Mutating a nanobody against a hemerythrin domain protein

The target was a hemerythrin domain-containing protein from Bacteroidota, possibly a single domain of it: MKKKIHIDDLHFEHVAWKNELAYQRDELKSFEHRLEEVAPRYTDKEVLKKVEHFQNQFIRHFEVLDILDHDINVHEDELSSFAKEHPVAVDHVQFHDHKDVREKVETQREIYQELKDEFLRFLTETM

The starting binder was a nanobody, numbered sequentially here rather than by an antibody scheme: QVKLEESGGGSVQTGGSLRLTCAASGRTHIIATMGWFRQAPGKEREFVSGILTITGSTGYADSVKGRFTISRDNAKNTVDLQMNSLKPEDTAIYYCAARKDYDDDYDPENFDYWGQGTQVTVSS

Computed backbone of the complex, before any changes:
């Protein structure tokens, strides 16, 4: 059974994604601060390698979050322009673009959760 | 659990082309980086090309730049390596690999998942 896809449903999901990505960004900033507190306590080479690993991964995640935020904004602008001519239902192009962004957001969610779990374990071992 | 399967290997003459495909299955949403490595007889495994899954950012070994192109199909969870202007020096087993972290140094020791490999042979 298929339902027509309403523009408001896509807008709602876009808002949810932007909120989720903003939350990830805020957590990453907190993790950076925690890492800055841990790093000076150690001279052990293996601990410092892990510090560098996390520093690099935080930078990568900030870059990915910026790209995803941009992708959502671009799709939202296109959807808003489409809605001026077609105020209720989306077409196949708009829905396809939405699914592409959804896949990226879902993938980042999983990759980010793996990093977060790894970092929190590192904190318990070093604090 | 992630499984990687390579296909598209074979034999070609110098100057020929081949296209390798790596299909990922299982928990593919945890894959941040995919890449191709190769190993010729008596040599160490070396980096060929890689791609970050979300950004699409690519990397190439100097020996293949301009001849090989890596691409990803988001819908199919596949990564392809288009190999043009093949030389006898490209003869090797080609391995697909994947990593849960975003990578930019392509050290094989850092990759979490590996395929079985596919033979590429380039004759004179």
């Amino acid at each position: 059974m298929k339902k027509k896809i309403h523009i408001d449903d896509l807008h709602f999901e876009h808002v949810a994604w932007k909120n989720e990505l903003a939350y990830q960004r805020d957590e990453l900033k907190s993790f950076e601060h925690r890492l800055e507190e841990v790093a000076p306590r150690y001279t052990d080479k293996e601990v410092l390698k892990k510090v560098e690993h996390f520093q690099n991964q935080f930078i990568r995640h900030f870059e990915v979050l910026d790209i995803l935020d941009h992708d959502i904004n671009v799709h939202e602008d296109e959807l808003s322009s489409f809605a001026k001519e077609h105020p209720v239902a989306v077409d196949h192009v708009q829905f396809h673009d939405h699914k592409d962004v959804r896949e990226k957001v879902e993938t980042q969610r999983e990759i980010y959760q793996e990093l977060k779990d790894e970092f929190l374990r590192f904190l318990t071992e070093t604090m | 659990q992630v499984k990687l399967e390579e296909s598209g290997g074979g034999s070609v003459q110098t100057g020929g082309s081949l296209r390798l495909t790596c299909a990922a299955s299982g928990r593919t949403h945890i894959i941040a980086t995919m890449g191709w490595f190769r190993q010729a007889p008596g040599k160490e495994r070396e980096f060929v090309s890689g791609i970050l899954t979300i950004t699409g950012s690519t990397g190439y070994a100097d020996s293949v730049k301009g001849r090989f192109t890596i691409s990803r199909d988001n819908a199919k969870n596949t990564v392809d390596l288009q190999m043009n202007s093949l030389k006898p020096e490209d003869t090797a087993i080609y391995y697909c690999a994947a990593r849960k972290d975003y990578d930019d140094d392509y050290d094989p020791e850092n990759f979490d998942y590996w395929g079985q490999g596919t033979q590429v042979t380039v004759s004179s």

The site lay on the target's helices. It included nonpolar V64, I67, L68, I111 and L115, polar Q57, H61, T107 and Q108, basic R60 and K104, and several glutamates, among them E106, E110, E114 and E118. All structures and binding effects were computed from models, not measured. Every mutation was made in the binder, on the best design so far, called the current lead.

The first round tried A32L/D104G. In CDR1, A32 rested against target I111, while D104 in CDR3 formed a salt bridge with target R60. The predicted consequence was much worse binding, and the model could not place the variant reliably. Leucine may have crowded I111 while glycine gave up a charge pair, but the effects could not be separated.

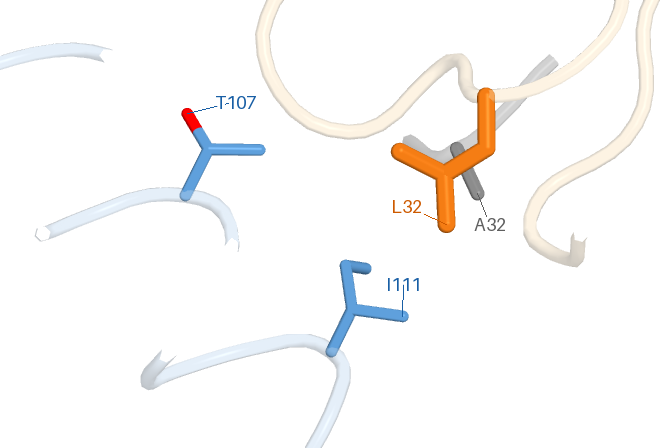
A32L is shown near target T107 and I111, with the old side chain gray, the new one orange and target residues blue. Only one of the repeated predictions is pictured each time, with dashes for its possible hydrogen bonds; the text follows the consensus of the predictions, so the two can differ.

Round two brought I31L/Y102S. I31 grazed target T107 and I111. Y102 lay against target R60, H61, V64 and I111, hydrogen bonding to Q108 and, through its backbone, to Q57. Scoring suggested essentially unchanged binding, and the starting design remained the lead. The binder docked differently, however, with S102 against target E52, its backbone bonded to N56, and L31 brushing Q55. The tie therefore did not show that serine could do the tyrosine's job.

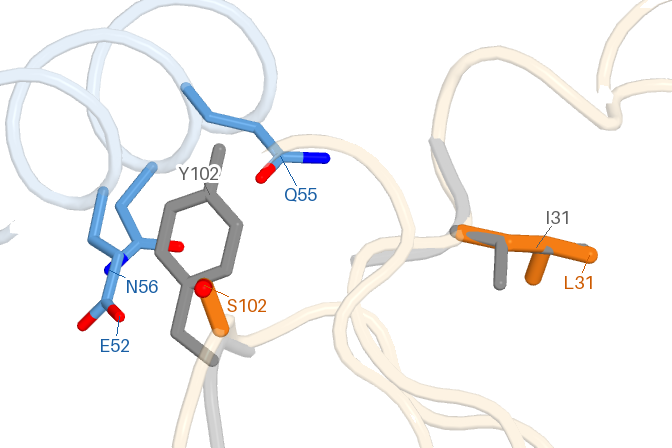
Y102S and I31L are shown with target E52, Q55 and N56, the old binder laid onto the new pose.

Round three made the change R27Q/Y102R, replacing that same tyrosine and an arginine paired with target E110. The predicted outcome was a steep decline, with no dependable pose. Glutamine could not keep the salt bridge, and arginine at 102 would probably have been repelled by target R60.

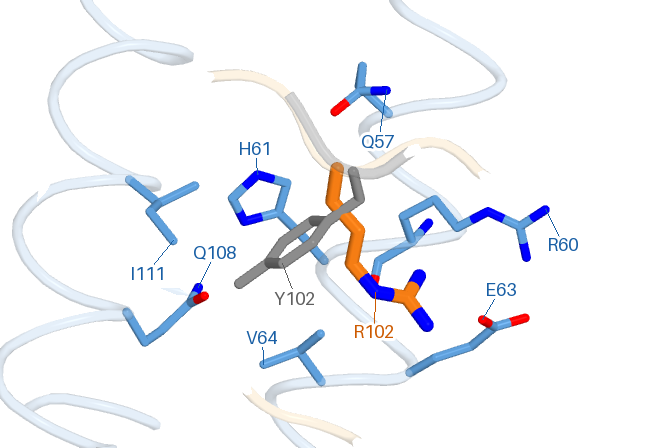
Y102R is laid onto the earlier pose among target Q57, R60, H61, V64, Q108 and I111.

In round four, D101N/Y102D altered the tyrosine and its neighbor, which touched target Q57 and sat near the like charge of E118. Binding was predicted to worsen greatly, and no convincing complex emerged. Neutralizing D101 should have eased repulsion, so the likelier problem was a small, charged aspartate where the ring had covered target V64 and I111.

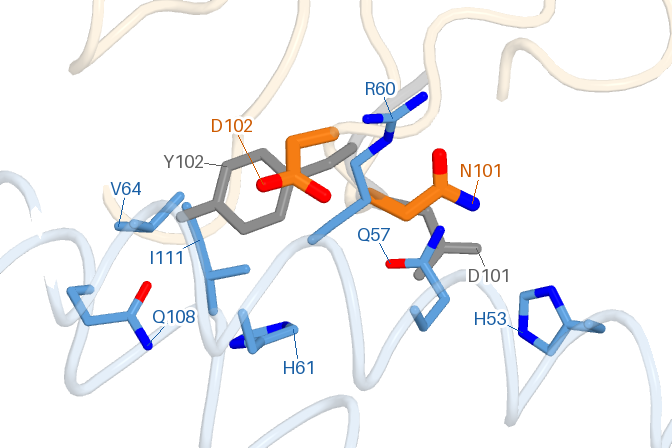
Y102D and D101N are laid onto the earlier pose near target H53, Q57, R60, V64 and I111.

Round five combined I30L/Y102R. I30 had only glancing contact with target E110, I111 and E114, whereas Y102 sat in the middle of the site. Scoring suggested far poorer binding, with the pose again uncertain. Arginine at 102 had now fared badly alongside two different mutations, making it the natural suspect.

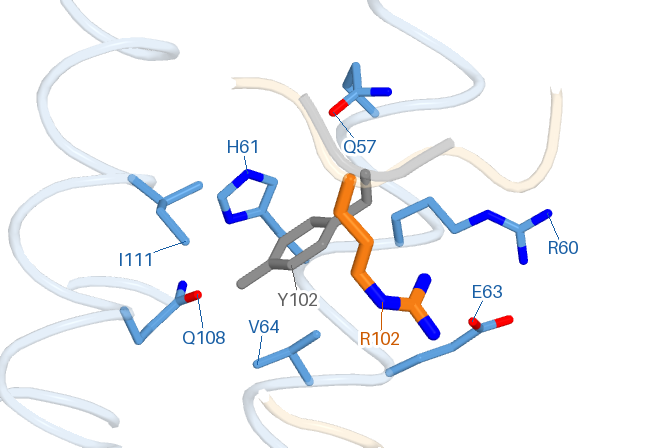
Y102R is laid onto the earlier pose beside target R60, H61, E63, V64 and I111.

The change in round six was T53D/K100Y. T53 in CDR2 skimmed target T107 and I111, and K100 formed a salt bridge with target E114. The computed outcome was a large decline, without a reliable placement. Either losing the lysine's charge pair or bringing a carboxylate near nonpolar I111 could have been responsible.

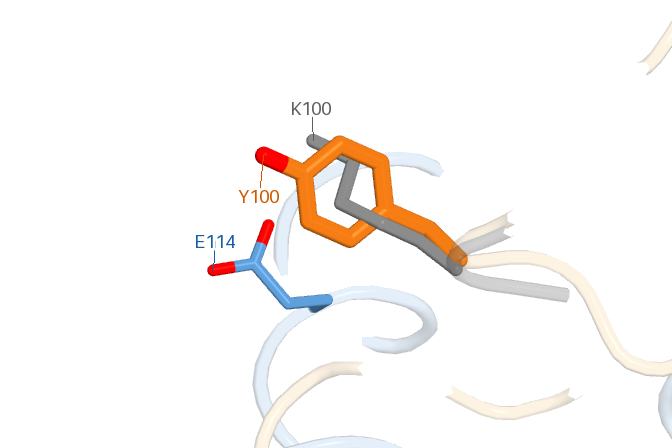
K100Y is laid onto the earlier pose next to target E114.

Round seven's A32D/D104P revisited the alanine on target I111 and the aspartate paired with target R60. Predicted binding worsened sharply, and the model found no trustworthy pose. Aspartate would suit a hydrocarbon neighbor poorly, while proline removed a charge and may have distorted CDR3.

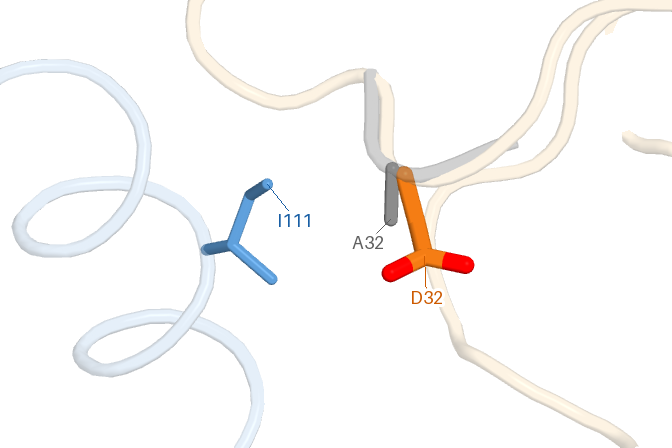
A32D is laid onto the earlier pose beside target I111.

Round eight tested I31V/D104E, at the light contact with target T107 and I111 and the salt bridge to target R60. Scoring suggested about the same binding, so the lead was retained. V31 still brushed I111, E104 lay against target N56 and R60 without the bridge, and binder H29 gained a hydrogen bond to target E103. These shifts may have offset one another.

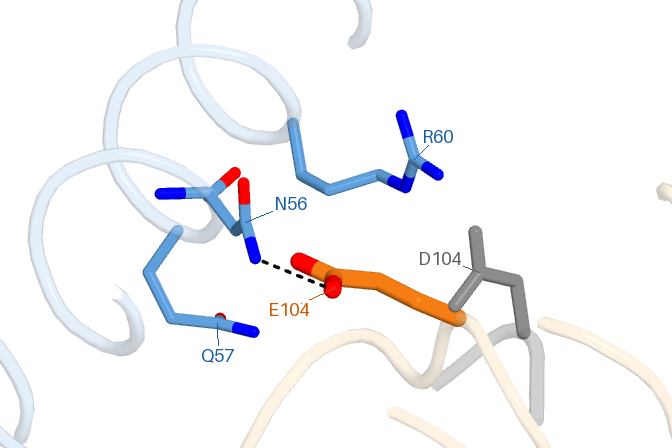
D104E is shown with target N56, Q57 and R60.

Round nine introduced T55N/Y102S, changing a threonine that rested on target I67 and the tyrosine that reached from target Q57 to I111. The predicted outcome was a severe decline, with no credible pose. Asparagine probably suited I67 less well than threonine with its methyl group. Neither variant carrying S102 had held the original pose, which suggested that the ring helped anchor it.

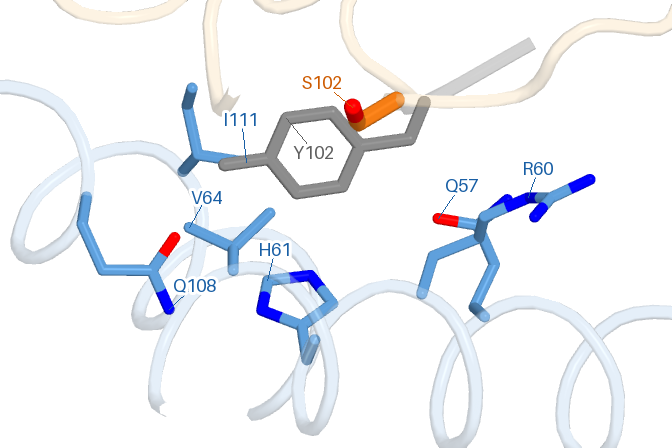
Y102S is laid onto the earlier pose among target Q57, R60, H61, V64, Q108 and I111.

In round ten, I54V/D104E changed the isoleucine nestled against target V64, L68, T107 and Q108, along with the partner of target R60. Binding was predicted to improve, and this variant became the current lead. V54 kept those neighbors and added target K104, while E104 sat near the like charge of target E63. Since D104E had brought no gain in round eight, a better fit by the smaller valine was the likelier explanation, though it was not tested alone.

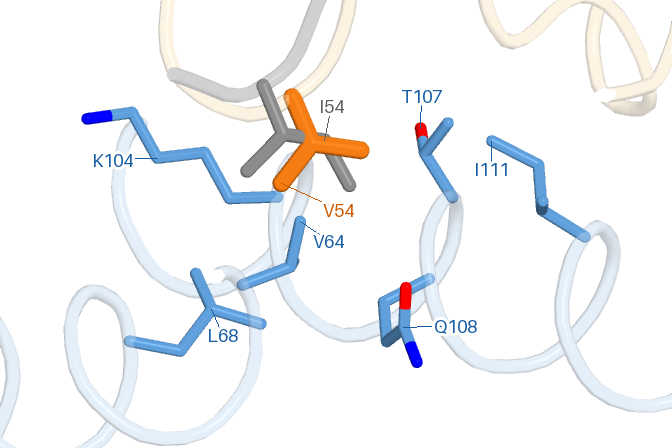
I54V is shown with target V64, L68, K104, T107, Q108 and I111.

Round eleven added H29K/D101Y. H29 leaned on target E110, and D101 touched target Q57 close to E118. Scoring suggested better binding, so both mutations were carried forward. K29 kept the E110 contact and formed salt bridges with target E103 and E106. Y101 spread across target H53, Q57, L115 and E118, hydrogen bonding to the last. Both plausibly helped, one by complementing an acidic patch and the other by trading repulsion for packing.

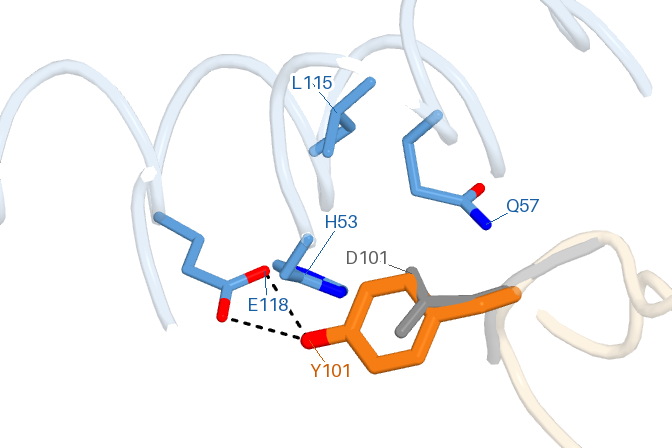
D101Y is shown with target H53, Q57, L115 and E118.

Round twelve made the change T53K/Y102H, at the threonine skimming target T107 and I111 and at the central tyrosine. The predicted outcome was a large decline. K53 found no stable partner. H102 kept target H61, V64, I111 and the Q108 hydrogen bond, but lost Q57 and R60. Binder I30 left target E114, binder E104 lost a salt bridge it had in the lead with target R60, and binder R72 approached the like charge of target K104. The smaller ring, the added charge or both may have unsettled the interface.

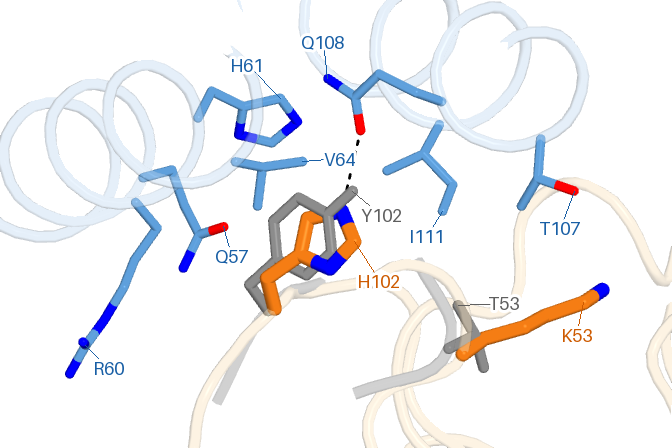
Y102H and T53K are shown with target Q57, R60, H61, V64, T107, Q108 and I111.

Round thirteen's L52N/D105E involved two residues with no consistent target contact. Binding was predicted to improve, and the variant took over as the current lead. N52 just reached target V64, E105 remained out of contact, and binder E104 again lay near target E63. These contacts did not explain the gain.

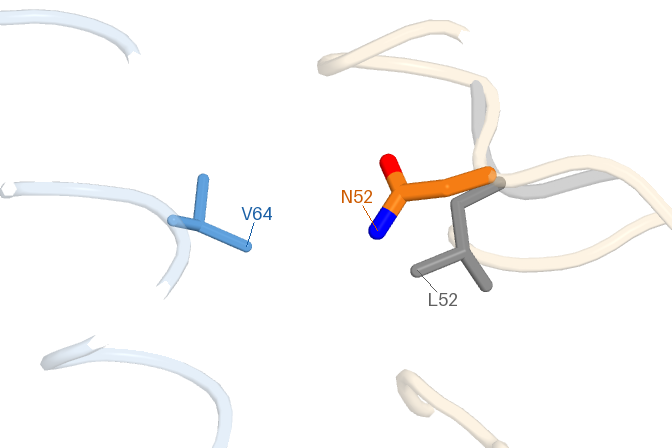
L52N is shown near target V64.

Round fourteen tried R27A/Y101N. R27 was now paired with target E114, and Y101 covered target H53, Q57 and E118, with a hydrogen bond to E118. Scoring suggested poorer binding, and the mutations were dropped. A27 had no lasting contact, N101 touched only Q57, and binder V54 slipped off target Q108. Losing a charge pair and an aromatic surface together probably accounted for the result.

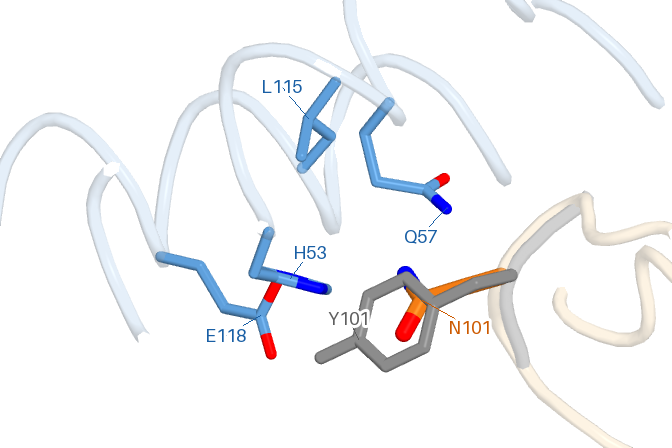
Y101N is shown with target H53, Q57, L115 and E118.

In round fifteen, the change was N110D/D112E, at two CDR3 positions that did not regularly touch the target. The predicted outcome was essentially no change, and the lead stood. Neither new side chain engaged the target, which probably explained why they were tolerated.

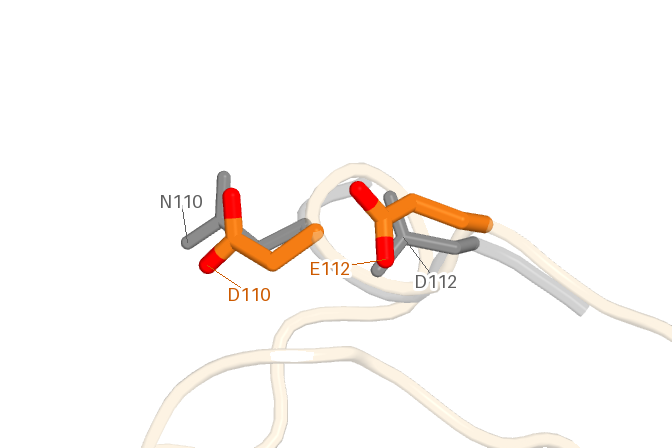
N110D and D112E are shown, with no target residue close enough to draw.

Round sixteen tested I30L/V54I. I30 rested on target E114, and V54 on target V64, L68, K104, T107 and Q108. Predicted binding worsened, so neither was kept. L30 still met E114, but I54 lost Q108 and binder R27 lost its bridge to E114. This agreed with round ten in suggesting that valine fitted better, although I30L may have contributed.

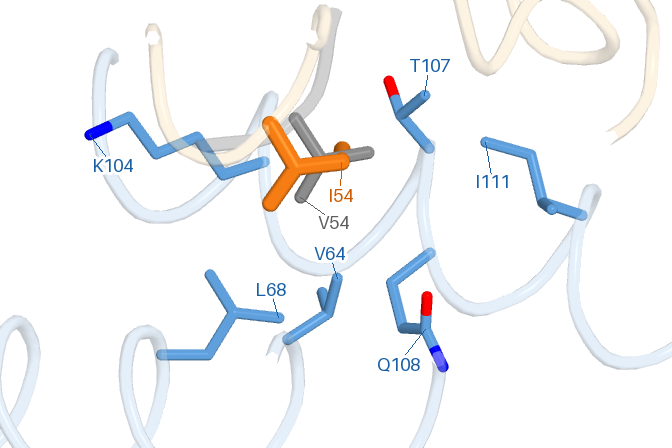
V54I is shown with target V64, L68, K104, T107, Q108 and I111.

The best design came from round thirteen and carried H29K/L52N/I54V/D101Y/D104E/D105E. It had a confidently modelled interface and was predicted to bind far better than the start: QVKLEESGGGSVQTGGSLRLTCAASGRTKIIATMGWFRQAPGKEREFVSGINTVTGSTGYADSVKGRFTISRDNAKNTVDLQMNSLKPEDTAIYYCAARKYYDEEYDPENFDYWGQGTQVTVSS

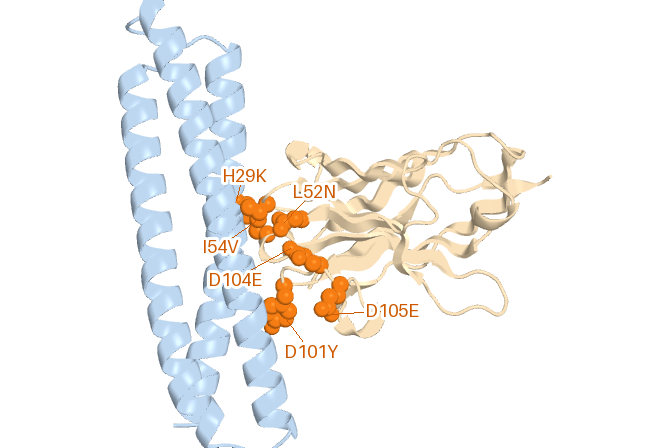
The final complex is shown with the target pale blue, the binder pale orange and side chains that differ from the start as orange spheres.

For this target, the predictions favored a nonpolar and aromatic center flanked by complementary charges. Binder Y102 covered target R60, H61, V64 and I111 while hydrogen bonding to Q57 and Q108, and a second tyrosine at 101 extended the interface to target H53 and E118. Compact side chains suited the rest of the center, with binder V54 against target V64, L68 and T107, T55 against I67, and A32 against I111. Around these, binder R27, K29 and K100 paired with target E114, E106 and E118, respectively, and an acid at binder position 104 met target R60.

The predictions disfavored replacing Y102, putting bulk or charge at binder position 32, adding charge at 53, and removing the charged side chains at 27, 100 or 104. Because mutations always came in pairs, each of these preferences remained an inference.